Designing a minibinder against glutathione S-transferase GST-6.0

A helix surface rich in alanine, valine and leucine poses a chemical problem: a binder must fit closely over low nonpolar side chains while also accommodating the polar groups among them. Such a surface, together with nearby loops, formed the site on glutathione S-transferase GST-6.0 from Alphaproteobacteria. All structures and outcomes here were predicted by computation, and none was measured experimentally.

Target sequence: MAQYTLYCAPNTYAMCAHAVLEEVGADYTIHWVELFTDTPDPAFLAASPHCRTPALLGPDGTVFETGAVALYIAERHPGAGLVIPPDAPRRGTFLQWIHYLASTLQPDVIIQYHPEFYHSGPELQDALKDASMQRLSRVFATLEAALSEGPFFFGANPTVPDFILGTQTLWDVIFPGGDISRYPNITRHREALCQRSSVVNMLAQHHAETALRSGSNA

Starting binder sequence: GKTVMERVLEAMYEAMQRSLEEKMKGMSEEEKEAARKETQENYDAGAAAWKRRGTQGFSKDDYGNPV

Computed backbone of the complex, before any changes:
Amino acid sequence: MAQYTLYCAPNTYAMCAHAVLEEVGADYTIHWVELFTDTPDPAFLAASPHCRTPALLGPDGTVFETGAVALYIAERHPGAGLVIPPDAPRRGTFLQWIHYLASTLQPDVIIQYHPEFYHSGPELQDALKDASMQRLSRVFATLEAALSEGPFFFGANPTVPDFILGTQTLWDVIFPGGDISRYPNITRHREALCQRSSVVNMLAQHHAETALRSGSNA
Amino acid sequence: GKTVMERVLEAMYEAMQRSLEEKMKGMSEEEKEAARKETQENYDAGAAAWKRRGTQGFSKDDYGNPV
């Protein structure tokens, strides 16, 4: 039995957790799930009460929430260097960026893709997306400044918040203007993260699953 | 050197071949040939989609669902 099972749908927030599993060299299996179905996999529903990805079955039971899953894996594999330890000088800033990405960035990313989670009317959905994009503009200005030394939050090597940010930057629609081009430091960050074999291997598996689903549904 | 795109496409091919090998266990030779053809068609379509994207991120139309 693998040490971890990741409940995963392709090209979702599960990409972050998947890349972290690859980066630490974990013994893991991907359990591919279908989102937005009337008949969710019972094991997935038990691990993820809102049927969102990622959800992780690990040695201590199930964990959900992208930032929690990523941090949990990284702390169990300290040799990978993805964690600022509790007694280190930059620990507070490390936690700050994890929670900024989860609590400030992610809600507005979700609104760009799923305004229907917040309102059923199309005109109000458009208004939600417009307001969300104004907040995203300020969020990306903050992140751009934070990455001025780069390429990663804490130097030449990535930590957990880099995986949380970097996998979201693959979704061009979240940027003002429809692509990353206004943000040279975030661009450098994405390029550096995508060079890692962990991210290459994760993307390949998500693309393979997407291709297999297209063949089955065609 | 290889671009990130080239590395992803090569790893994607390898992942799909491993899945095909497992699927083909217990199949007749006719079933294996059909499975190989289907896998190649799916790979070709998926690879073409990603080559059109280049190194740019996902759009909403690329099934980039953040949930």

The binder's first helix laid Val4, Arg7, Val8, Met12 and Met16 along the target from Cys194 to Leu212. Its second helix reached target His207, and its tail ran toward target Asn11, Phe36 and Tyr113. Each variant carried one binder mutation and was compared with the baseline, meaning the best design up to that point.

Lys60Ala shortened a tail lysine that rested against target Tyr113 and hydrogen-bonded to its backbone. The mutation was predicted to be neutral, and the baseline stayed. Alanine still touched Tyr113 but lost the hydrogen bond, which suggested that this bond contributed little.

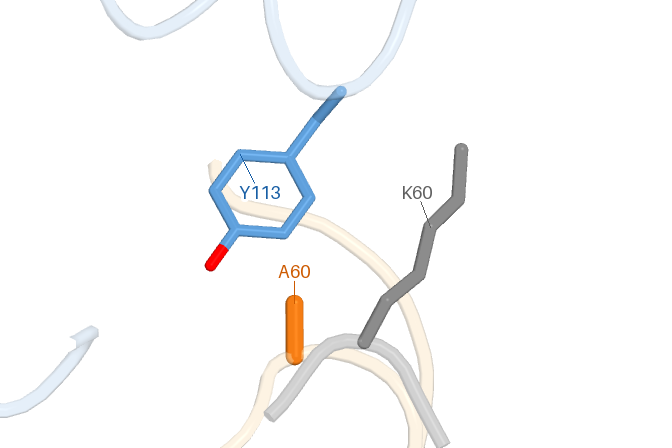
Lys60Ala beside target Tyr113, with the old binder overlaid on the new pose, the old side chain gray, the new one orange and the target residue blue. Dashes in these pictures mark polar contacts in a single prediction; the text follows the consensus of the predictions, so the two can differ.

Gly46His added a side chain in the second helix, where glycine had made no consistent contact with the target. This variant was a better predicted binder and became the baseline. His46 lay against target His207 and hydrogen-bonded to it, while several tail contacts changed. The imidazole probably supplied both surface fit and a polar partner, and replacing glycine may also have steadied the helix.

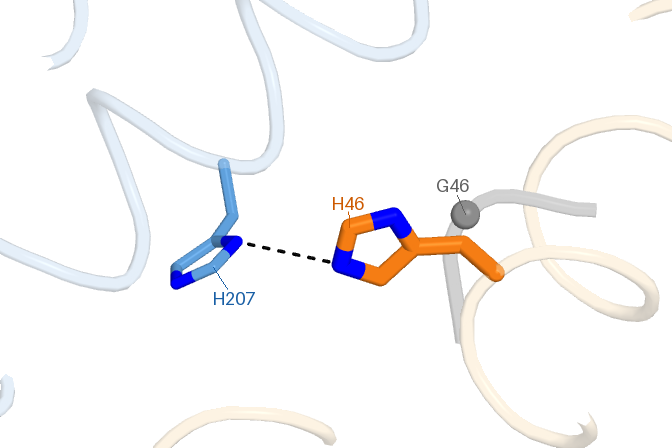
Gly46His with target His207.

Asn42Lys, one turn earlier in that helix, replaced an asparagine that only grazed target Ala211 and Gly215. Predicted binding was much stronger, and Lys42 joined His46 in the baseline. The lysine packed against target Ala211 and Leu212 and hydrogen-bonded to the backbone of Leu212 and Ser214. Its length likely let the hydrocarbon portion cover nonpolar surface while the amino group reached carbonyls exposed near the end of the target helix.

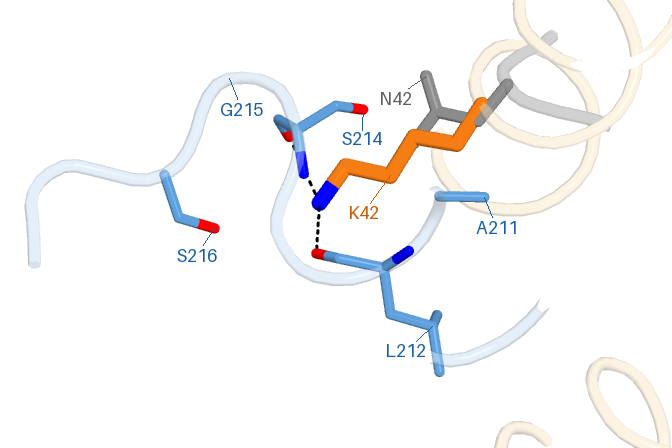
Asn42Lys with target Ala211, Leu212, Ser214, Gly215 and Ser216.

Phe58Gly removed a tail ring that touched target Asn11, Met15, Leu170, Leu203 and His207, at a residue that also shared a backbone hydrogen bond with Leu170. Predicted binding was about the same, so phenylalanine stayed. Glycine made no lasting contact, but the pose shifted and binder Tyr63 moved onto target Leu170 and Leu203. One aromatic residue may have compensated for the other.

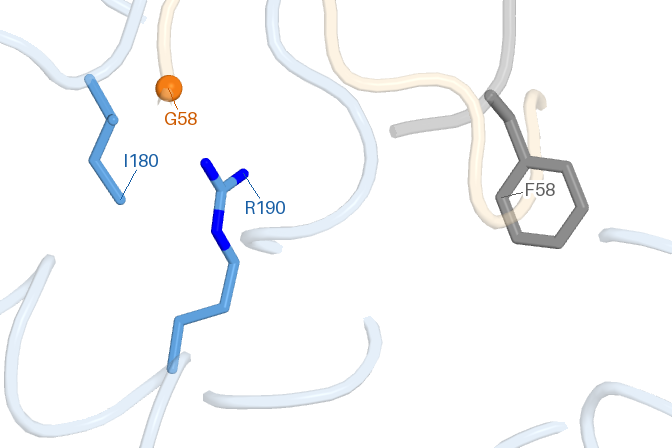
Phe58Gly with target Ile180 and Arg190, the old binder overlaid on the new pose.

Tyr63Pro replaced that tail tyrosine, which in the baseline touched target Asn11, His207 and Thr210 and hydrogen-bonded to His207. It was expected neither to help nor to hurt and was not kept. Proline retained only Thr210. Hydrogen bonds formed from binder Asn65 and Val67 to target His114 and Thr53, respectively, perhaps offsetting the loss.

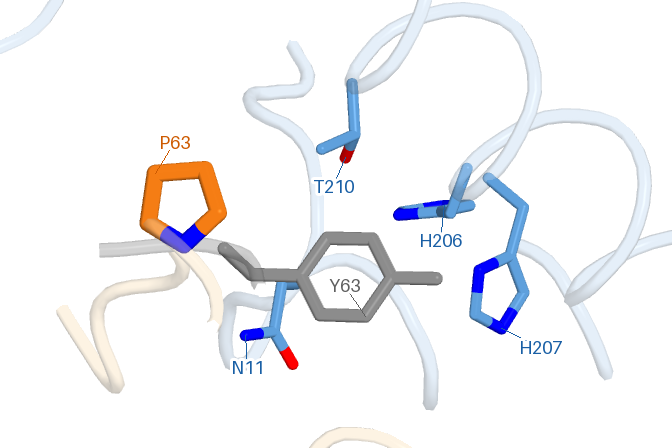
Tyr63Pro with target Asn11, His206, His207 and Thr210.

Met12Leu altered a first-helix residue nestled against target Ala204, His207 and Ala208. The variant was a far poorer predicted binder, and methionine was retained. The complex could not be modelled with confidence, so no contacts were available to explain the result. Possibly the flexible, unbranched methionine fitted over the alanines in a way that branched leucine could not, despite their similar size and hydrophobicity.

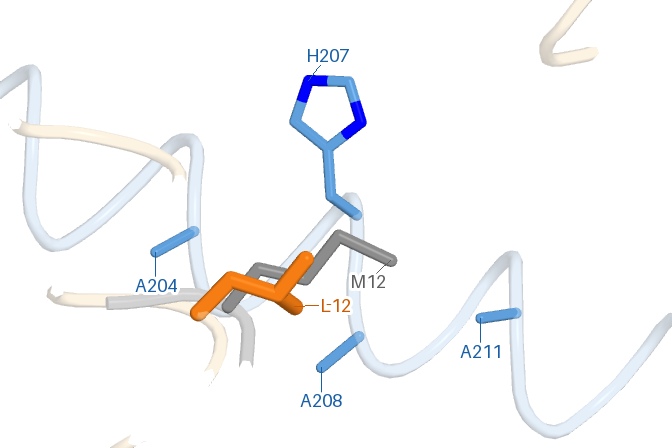
Met12Leu with target Ala204, His207, Ala208 and Ala211.

Tyr63Asp put a short acidic side chain in place of the ring that met target Asn11, His207 and Thr210. Affinity was expected to stay much the same, and the baseline held. Aspartate found no steady partner, and binder Val67 lost touch with target Phe36. The tyrosine's contacts again appeared dispensable.

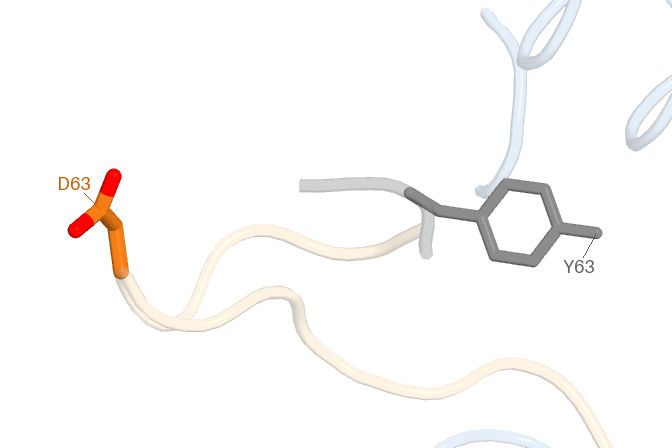
Tyr63Asp, with the old binder overlaid on the new pose and no target residue near enough to draw.

Tyr63Asn exchanged the same ring, and its hydrogen bond to target His207, for an uncharged amide. This was predicted to be neutral and was set aside. Like aspartate, asparagine made no persistent contact. Taken with proline, these results implied that neither aromaticity nor charge mattered much here.

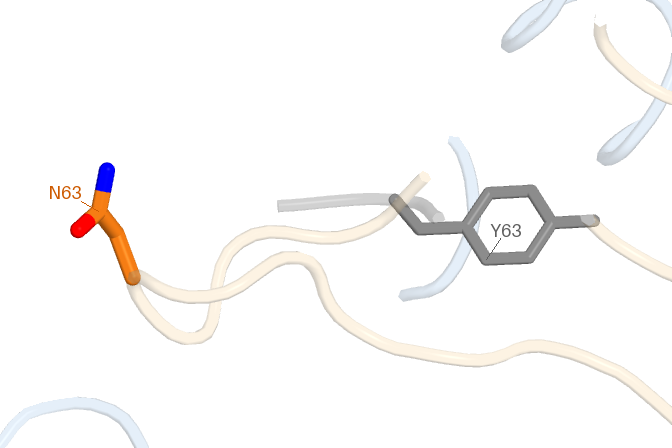
Tyr63Asn, with the old binder overlaid on the new pose and no target residue within drawing range.

Trp50Met changed a second-helix residue that leaned on target His207, although its initial hydrogen bond to that histidine was by now absent. The mutation was expected to enhance affinity and entered the baseline alongside Lys42 and His46. Methionine kept the His207 contact, the backbone of binder Gln56 gained a hydrogen bond to His207, and binder Phe58 traded target Leu203 for His206. A slimmer, more flexible side chain may have let the neighbouring loop settle around the histidine.

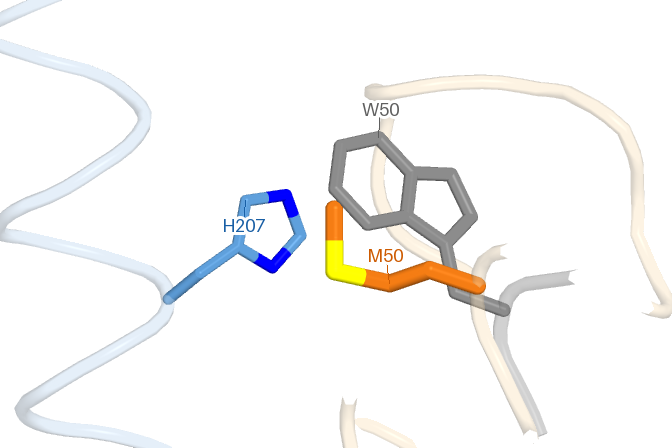
Trp50Met with target His207.

Asn65Met placed a nonpolar side chain at a tail position that now rested on target Tyr113. Predicted binding was essentially unchanged, and asparagine stayed. Methionine only brushed target Pro10, Asn11, Thr12 and His114, so it probably buried too little surface to matter.

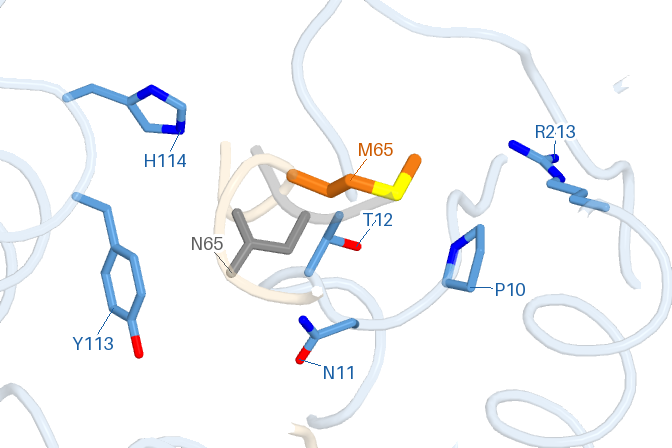
Asn65Met with target Pro10, Asn11, Thr12, Tyr113 and His114.

Gly64Tyr added a large ring where the tail had made glancing contact with target Pro10, Asn11 and Thr12. The variant was a comparable predicted binder and was not adopted. Tyrosine merely skimmed target Phe36 and His114, apparently finding no pocket. Elsewhere, binder Val67 reached target Arg52, and binder Lys60 approached the like-charged target Lys129.

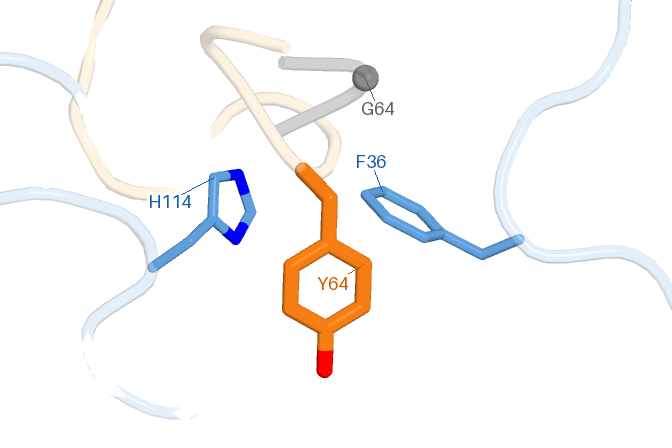
Gly64Tyr with target Phe36 and His114, the old binder overlaid on the new pose.

Pro66Leu replaced a tail proline lying against target Leu35 and Phe36. It was predicted to be neutral, so proline remained. Leucine packed against target Tyr13, Tyr113 and Trp171 and formed a backbone hydrogen bond with Tyr13. These gains may have been cancelled by the loss of proline's contacts and rigidity, or by binder Lys60 again nearing target Lys129.

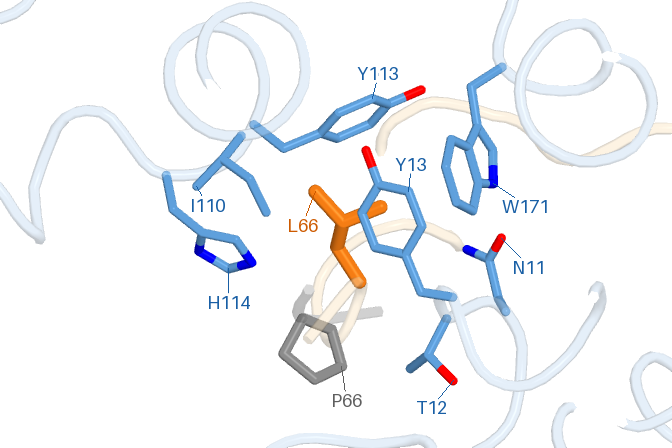
Pro66Leu with target Tyr13, Ile110, Tyr113, His114 and Trp171.

Asn65Tyr substituted an aromatic ring for the amide beside target Tyr113. It was expected to make little difference to affinity and was not carried forward. Tyr65 contacted target Phe36 and His114 and made a backbone hydrogen bond with Asn11. The tail seemed to exchange one set of contacts for another of similar worth.

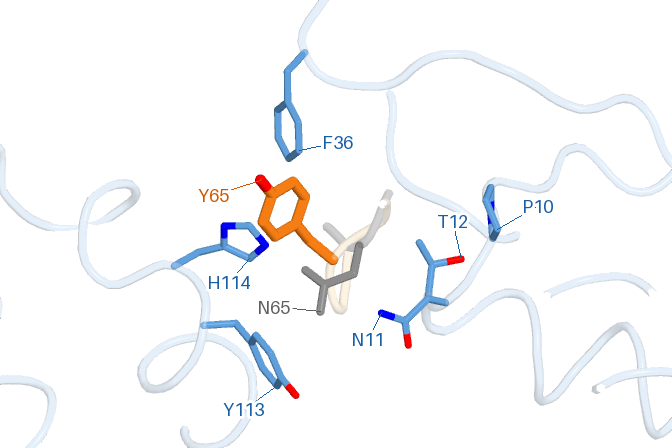
Asn65Tyr with target Asn11, Phe36, Tyr113 and His114.

Asp62Glu lengthened an acidic tail residue that touched target Thr210. Predicted binding held level, leaving the baseline in place. Glutamate kept the same contact and charge, so the extra methylene apparently offered nothing new.

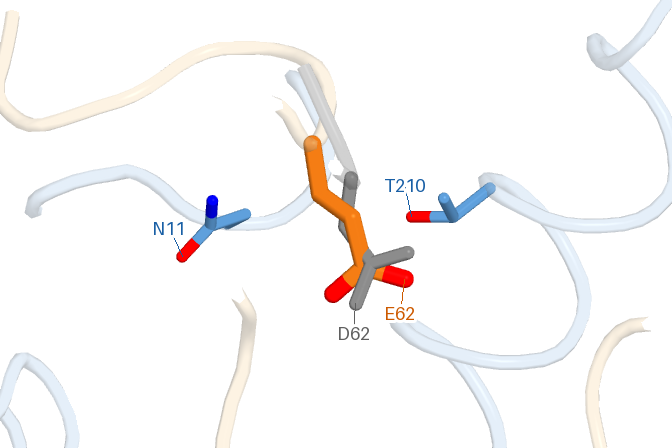
Asp62Glu with target Asn11 and Thr210.

Asp62Asn removed the charge from that same neighbour of target Thr210 while preserving its size. The change was expected neither to help nor to hurt, and aspartate was retained. Asparagine left Thr210 and only grazed target Asn11, suggesting that neither the charge nor the contact was essential.

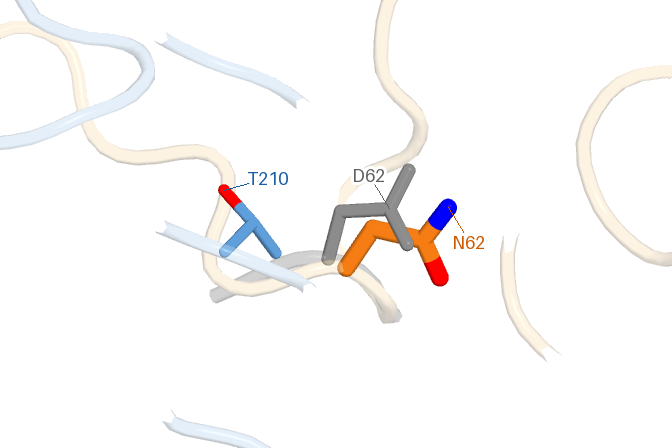
Asp62Asn with target Thr210.

Asn65Lys introduced a positive charge at the tail position next to target Tyr113. This variant was an equivalent predicted binder and was not kept. Lysine made only faint contact with target Pro10, Asn11, Thr12 and His114. Since methionine, tyrosine and lysine all fared like asparagine, this side chain probably carried little of the interface.

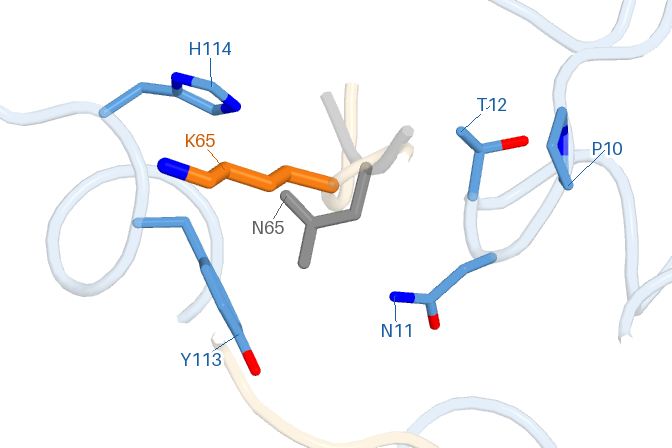
Asn65Lys with target Pro10, Asn11, Thr12, Tyr113 and His114.

The best design overall was Asn42Lys + Gly46His + Trp50Met. It was a far better predicted binder than the starting design, and its interface was modelled with confidence.

Final binder sequence: GKTVMERVLEAMYEAMQRSLEEKMKGMSEEEKEAARKETQEKYDAHAAAMKRRGTQGFSKDDYGNPV

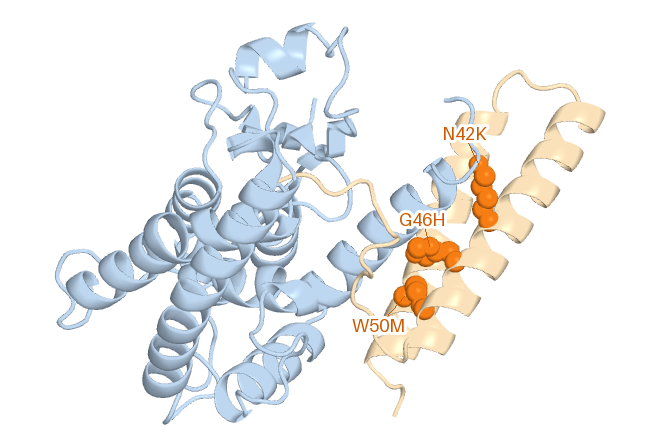
The whole final complex, with the target pale blue, the binder pale orange and the side chains that differ from the start shown as orange spheres.

The predictions favored a binder whose two helices gripped the target between Cys194 and Ser214. On the first helix, Val4, Val8, Met12 and Met16 supplied nonpolar packing, and Arg7 hydrogen-bonded to the backbone of target Gln195. Of these, only position 12 was varied, and it strongly preferred methionine to leucine. On the second helix, the predictions favored a long hydrogen-bond donor, lysine, at 42 to reach the backbone of target Leu212 and Ser214, a histidine at 46 to pair with target His207, and a flexible methionine at 50 beside that same residue.

The choices to avoid were leucine at binder position 12, a short asparagine at 42, glycine at 46 and, in this setting, bulky tryptophan at 50. Binder tail positions 58, 60 and 62 to 66 tolerated every single mutation tried without a predicted gain, even when new contacts appeared. What the predictions rewarded was a close fit to the target helix around His207, with hydrogen-bond partners for that histidine and for the backbone at the helix's end.